The target was a HotDog ACOT-type domain-containing protein from Myxococcota.

Target sequence: MDPLACLTRASSSSVTEMTEYVLPQHTNAFGTVFGGQMMAWIDLCGAICAQRHSGYECVTAFVDNLRFTAPVKVGEVVLLRAHVTAIFCTSMEVEVVVRGEDARSRRTWPCVNTYLTFVATDAAGKPVQVPLLELDTPESRASQEAGERRRKLRMEHQTHDISTE

Starting nanobody, numbered sequentially along the chain: EVQLVESGGGLVQAGESLRLSCAASGSISRIYLMGWYRQPPGKQREGVAAIDSSGYTNYAESVKGRFAISKANAKNTVYLQMNSLRPEDTAVYYCKVLSSGDSYWGQGTQVTVSS

Predicted starting complex, target first:
């Protein structure tokens, strides 16, 4: 059975989780995870999720604003979870939720949430169509609608910046 | 409570075209997804084409470039334009509609393509 023959695919089928132990090489001089390292983990987690949904290699086309609300330090754990929130033909919006964890106490705290847009590509690098979301739950339908609104805002913001000249 | 009425099937020769229609009626709330599936003789039902509420589409590889799905929102109707038909397109074609979290299926319409 060719998995790429699916017209639709549930977001749950491509959920991706990563767990990273924070080592000194991941941190700045104060022992806090370097922003660039966190962004690399976010991009990787999102890309794997997008590849699982599409069945193709994916490239990052857009990253929404990132706001780090809490640091994660050496000896602590970074928990990442990615899931597809919306589909736009050849592109996928993926939400990545990042939490810090103190593994000994099992306390967790929010660190950053963001949305990334990935484009599925064939071996020649040409964009390819991806499965639609199944939309069989109220949550998945709300997710697709919210993703469409975010995409519209991204396009309007881009046009506004160009046209304000 | 959503009722689906398919039409447009029939017997045609290879290379010809058909247009299938599926009209949704009854207690219709928001329609999120509409699509066409087919069951070839002796095989399992397979996806053909789907269209979501925003107009994004997906197609089975075997029909891409030959079939086109479209919708008329005012009529709650989905269409499947089938061009360059081949004998392997012979199947019962079913309409599927996702509304209010439930999936509804039509009764099916036979498409037979002779060589």
């Amino acid at each position: 059975m060719d998995p790429l023959a699916c017209l639709t695919r549930a977001s749950s089928s491509s959920v991706t989780e990563m767990t990273e132990y924070v080592l000194p090489q991941h941190t700045n001089a104060f022992g806090t995870v370097f922003g660039g390292q966190m962004m690399a983990w976010i991009d990787l987690c999102g890309a794997i999720c997008a590849q699982r949904h599409s069945g193709y290699e994916c490239v990052t086309a857009f990253v929404d604003n990132l706001r780090f609300t809490a640091p994660v330090k050496v000896g602590e754990v970074v928990l990442l979870r990615a899931h597809v929130t919306a589909i736009f033909c050849t592109s996928m919006e993926v939400e990545v939720v990042v939490r810090g964890e103190d593994a000994r106490s099992r306390r967790t705290w929010p660190c950053v949430n963001t949305y990334l847009t990935f484009v599925a590509t064939d071996a020649a690098g040409k964009p390819v169509q991806v499965p639609l979301l199944e939309l069989d739950t109220p949550e998945s339908r709300a997710s697709q609608e919210a993703g469409e609104r975010r995409r519209k805002l991204r396009m309007e913001h881009q046009t506004h910046d160009i046209s304000t000249e | 409570e959503v009722q689906l009425v398919e039409s447009g099937g029939g017997l045609v020769q290879a290379g010809e075209s058909l247009r299938l229609s599926c009209a949704a009626s009854g207690s219709i709330s928001r329609i999120y997804l509409m699509g066409w599936y087919r069951q070839p003789p002796g095989k399992q039902r397979e996806g053909v084409a789907a269209i979501d509420s925003s107009g994004y589409t997906n197609y089975a590889e075997s029909v891409k470039g030959r079939f086109a799905i479209s919708k008329a929102n005012a009529k709650n109707t989905v269409y499947l334009q089938m061009n360059s038909l081949r004998p392997e397109d012979t199947a019962v074609y079913y309409c599927k509609v996702l509304s209010s979290g439930d999936s509804y299926w039509g009764q099916g319409t036979q498409v037979t393509v002779s060589s």

All structures and effects on binding described here came from computation rather than experiment.

Under N58L + S100T, the predicted affinity of the nanobody moved downward. Its N58, in CDR2, had hydrogen-bonded to the backbone of target C6 and L7 and rested against L7 and L132, whereas S100, in CDR3, had only grazed target R141. A leucine side chain cannot form such hydrogen bonds, which may explain the loss, although the candidate could not be placed reliably on the target.

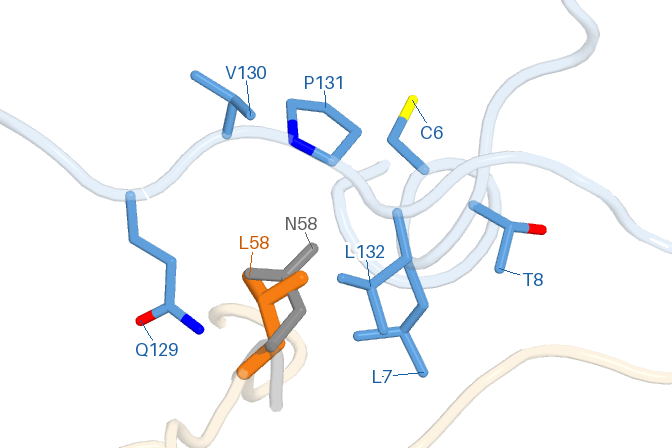
N58L near target C6, L7 and L132, with the old side chain in gray, the new one in orange and target residues in blue. Dashes in these pictures mark polar contacts in a single prediction; the text goes by what most predictions agree on, which may be fewer bonds.

The model suggested that D52K + L98I left affinity lower than before. Binder D52, in CDR2, had lain close to the like charge of target E148, and L98, in CDR3, against target L135 and D136. Lysine offered a complementary charge but is also much longer than aspartate. With the binding geometry uncertain, neither change could be singled out.

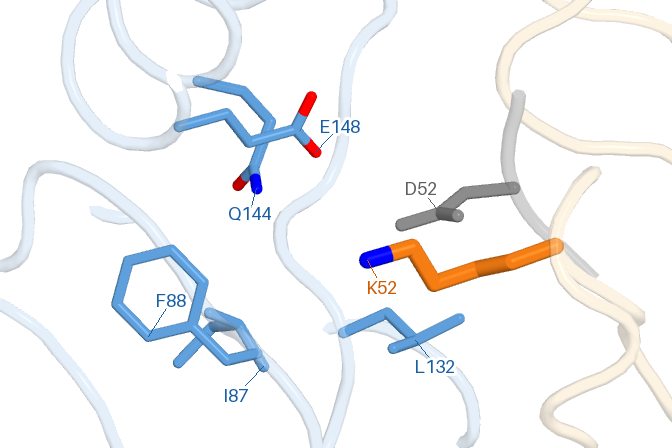
D52K near target L132, Q144 and E148.

L33F + S100I weakened the modelled interface. Binder L33, in CDR1, had leaned on target T8, where an aromatic ring may have been too bulky, while isoleucine added a branched, nonpolar group at peripheral position 100. No dependable structure emerged to test this reading.

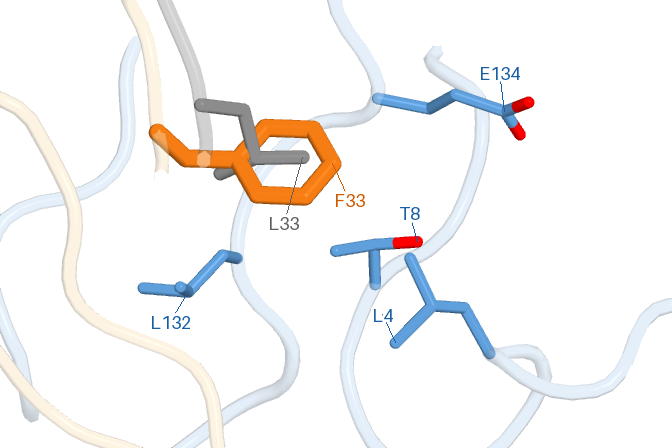
L33F near target T8, L132 and E134.

For N58Y + G101P, predicted binding was weaker than that of the best design so far, still the starting nanobody. Tyrosine replaced the small amide that had bonded to the target backbone, and proline constrained CDR3 where glycine had brushed target D136 and R141. Either could have disturbed the fit, but the new contacts remained unresolved.

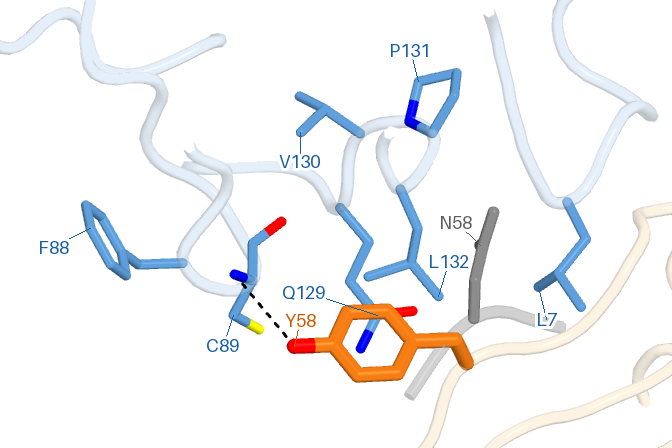
N58Y near target L7, V130 and L132.

With R30H + L33T, computed affinity fell. Binder R30, in CDR1, had formed a salt bridge with target E145, which the shorter, mostly neutral histidine would struggle to maintain. Threonine also offered target T8 less nonpolar surface than leucine had. Both explanations were tentative, since the candidate's position on the target was unclear.

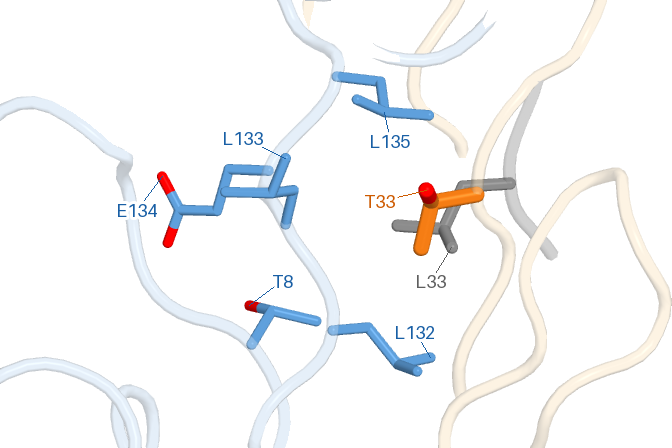
L33T near target T8, L132 and L135.

The model indicated that A50L + Y56W lowered affinity. In the binder's CDR2, A50 had sat against target L7, and Y56 against target F88 and C89. Both replacements were larger, so crowding was a plausible cause, though no convincing complex was obtained.

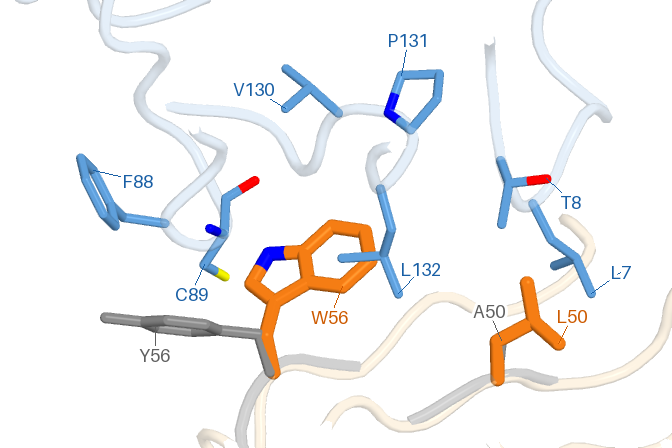
Y56W and A50L near target L7, F88 and C89, with the variant laid onto the earlier design's pose.

M34S + Y59F strengthened the predicted interface, and this candidate became the best design so far. Binder position 34, in CDR1, had no lasting target contact as either residue, and position 59, in CDR2, only skimmed target L7 and Q129 with or without its hydroxyl. Binder N58 even lost its packing against target L7 and L132. The contacts did not explain the gain.

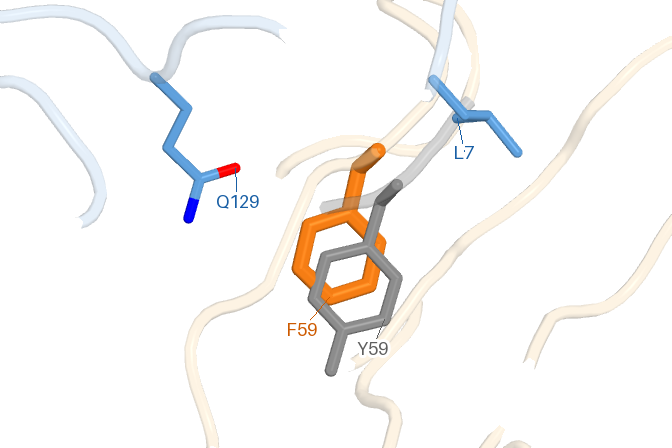
Y59F near target L7 and Q129.

The S29G + D52T candidate was predicted to bind far more strongly than the best design so far, and both changes were carried forward. Binder position 29 remained without a persistent target contact. At position 52, threonine removed the negative charge beside target E148 and nestled against target L132. Binder Y56 gained contact with E148 and N58 regained L132, while L33 lost target T8.

A small, neutral side chain with a methyl group probably suited this spot between an acid and a leucine. The earlier loss with D52K + L98I suggested that removing the repulsion might not suffice, although neither replacement of D52 was tested alone.

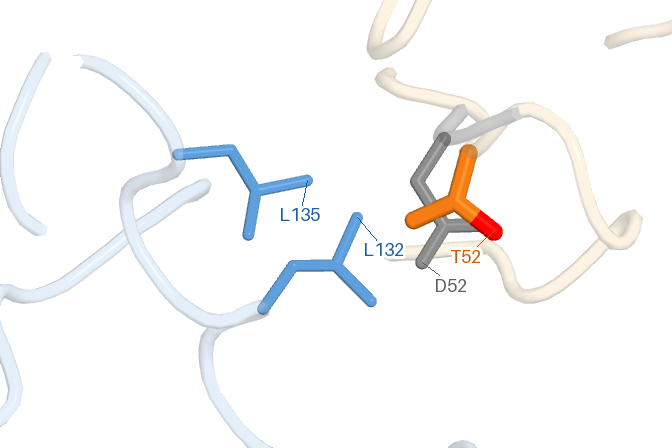
D52T near target L132 and L135.

Under S54A + Y56E, predicted affinity dropped sharply. Alanine removed the hydroxyl through which binder S54, in CDR2, had hydrogen-bonded to target E148. Glutamate replaced a ring lying against target F88, C89 and E148, and would have brought another negative charge near E148. The complex was too uncertain to confirm these effects.

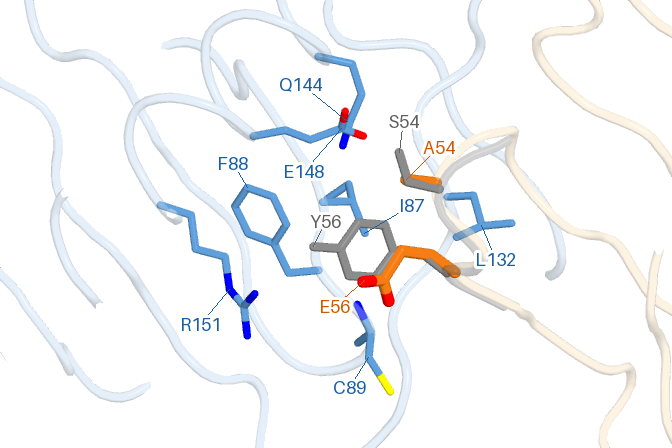
Y56E and S54A near target F88, C89 and E148.

The model suggested that Y56P + N58L left affinity far lower than before. Proline lacked the broad face that tyrosine had presented to target F88 and C89, and leucine again lacked the amide that had bonded to the backbone of target C6 and L7. Two CDR2 anchors were probably lost together, and no trustworthy arrangement was found.

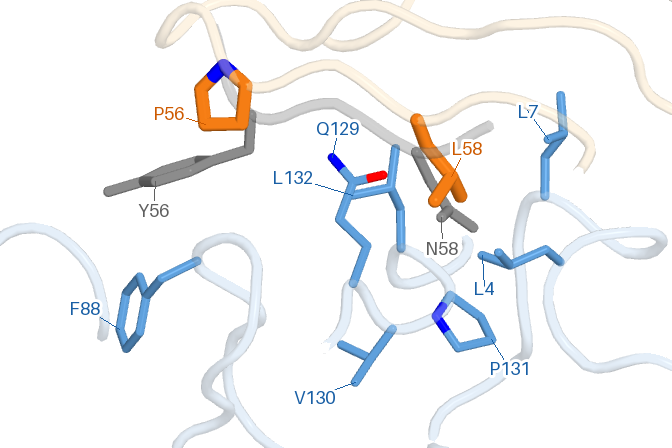
N58L and Y56P near target L7, F88 and L132.

Y56D + F59V greatly weakened the computed interface. Aspartate was a short, charged substitute for the ring beside target F88 and E148, while valine shrank a side chain with only marginal contact to target L7 and Q129. Position 56 seemed the likelier cause, but the candidate had no well-defined placement.

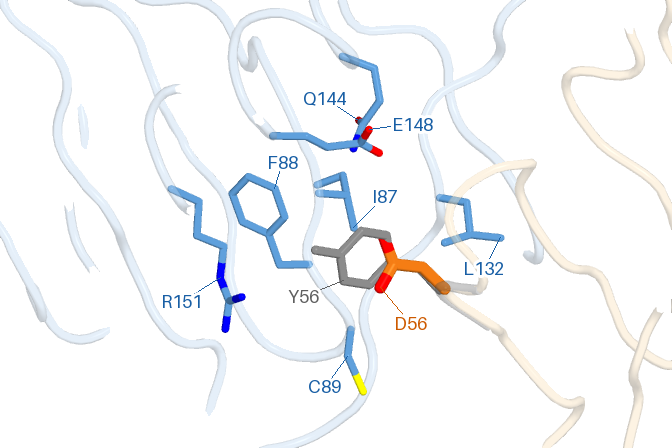
Y56D near target F88, C89 and E148.

For Y32P + L98F, predicted binding was far weaker than that of the best design so far. Binder Y32, in CDR1, had lain against target R141, and proline touched both R141 and L135. Phenylalanine at 98 kept target L135 and added D136, while binder L33 reached target L135 and N58 regained target L7. These added contacts did not account for the loss, though proline may have strained CDR1.

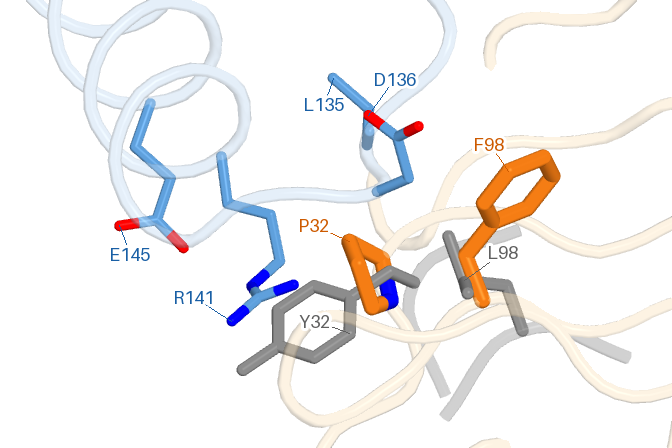
Y32P and L98F near target L135, D136 and R141.

With Y56R + G101N, modelled affinity declined steeply. Arginine stayed against target F88, hydrogen-bonded to its backbone and formed a salt bridge with E148, but it lost C89 and approached the positive charge of target R151. Binder S54 lost its hydrogen bond to E148, position 101 drew away from target R141, and binder G47 gained a backbone hydrogen bond with target P3. The new polar contacts apparently did not make up for what was lost.

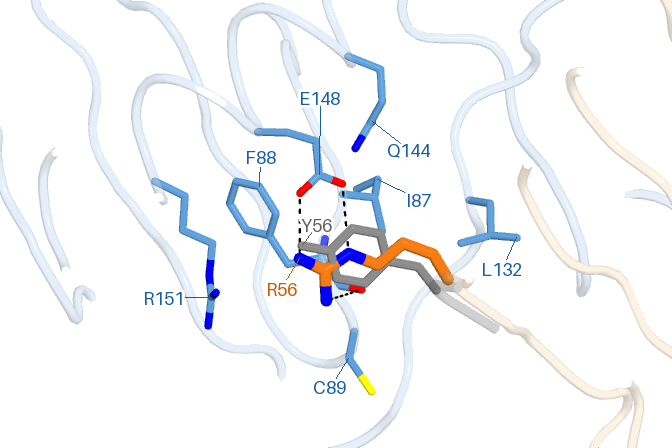
Y56R near target F88, E148 and R151.

The model indicated that Y56L + F59W left affinity far below its previous level. Leucine retained target F88 but not C89 or E148, and tryptophan was as peripheral to target L7 and Q129 as phenylalanine had been. Binder L98 gained target D136. Nonpolar character alone therefore seemed insufficient at 56, where tyrosine had spanned more of the target.

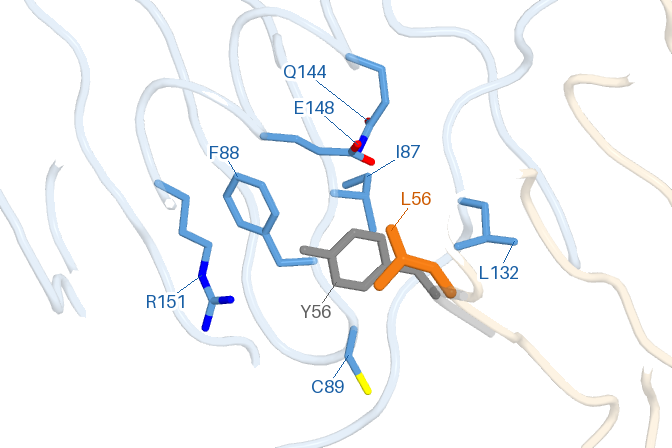
Y56L near target F88, C89 and E148.

T57F + L98I strengthened the predicted interface and gave a new best design so far. In CDR2, binder T57 had hydrogen-bonded to target Q129, including through the backbone, and phenylalanine exchanged these bonds for packing against target C89. Isoleucine at 98 gave up close contact with target L135 for light touches on E134, L135, D136 and R141. Covering the nonpolar cysteine with a ring may have provided the gain, but the two changes were not separated.

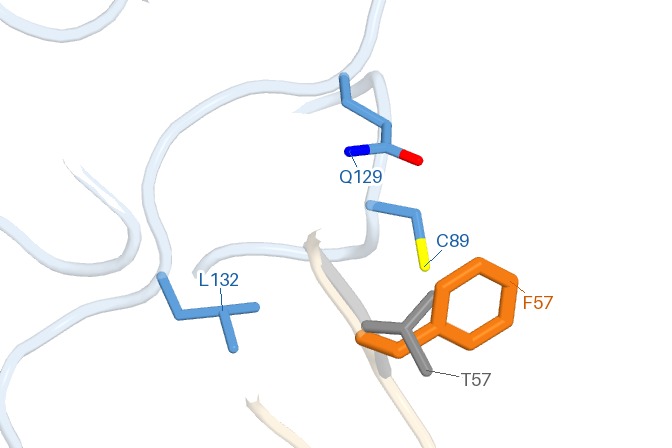
T57F near target C89, Q129 and L132.

The F57I + S99Q candidate was predicted to bind far more weakly than the best design so far. Isoleucine restored a backbone hydrogen bond to target Q129 but lost C89, as did neighbouring binder Y56. In CDR3, glutamine lost the faint contact that S99 had made with target R141. This was consistent with aromatic packing on C89 mattering more than bonding to Q129.

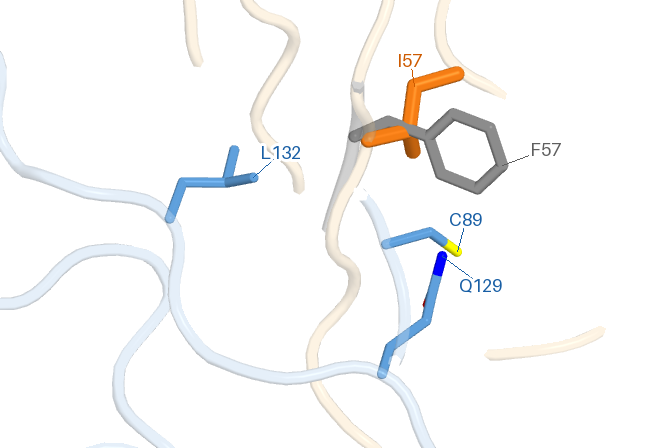
F57I near target C89, Q129 and L132.

The best design overall carried S29G + M34S + D52T + T57F + Y59F + L98I. It was predicted to bind far better than the starting nanobody, with a confidently modelled interface.

Final sequence: EVQLVESGGGLVQAGESLRLSCAASGSIGRIYLSGWYRQPPGKQREGVAAITSSGYFNFAESVKGRFAISKANAKNTVYLQMNSLRPEDTAVYYCKVISSGDSYWGQGTQVTVSS

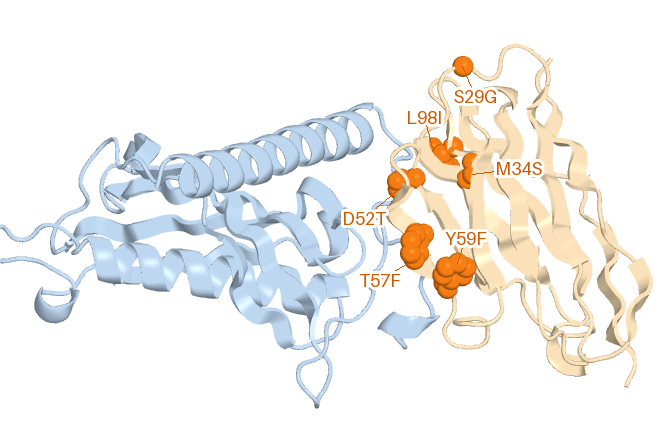
The final complex, with the target in pale blue, the binder in pale orange and side chains differing from the start as orange spheres.

Taken together, the predictions favored an interface carried mainly by the binder's CDR2, although changes always came in pairs and single-position preferences remained inferences. They favored tyrosine at 56 and phenylalanine at 57 over target F88 and C89, a small neutral residue at 52 against target L132, a hydroxyl at 54 for target E148, and asparagine at 58 for the backbone of target C6 and L7. Around this core, binder A50 and framework Y37 covered target L7, R30 paired with target E145, and Y32 lay against target R141.

The predictions disfavored every candidate that replaced Y56 or N58, introduced proline, or placed a charged residue at 52 or 56 near target E148. They also gave no support to added bulk at binder positions 33 and 50. Neither extra contacts nor a new salt bridge guaranteed better predicted binding, and the most consistent preference was for aromatic coverage of target F88 and C89 with the neighbouring hydrogen bonds to C6, L7 and E148 left intact.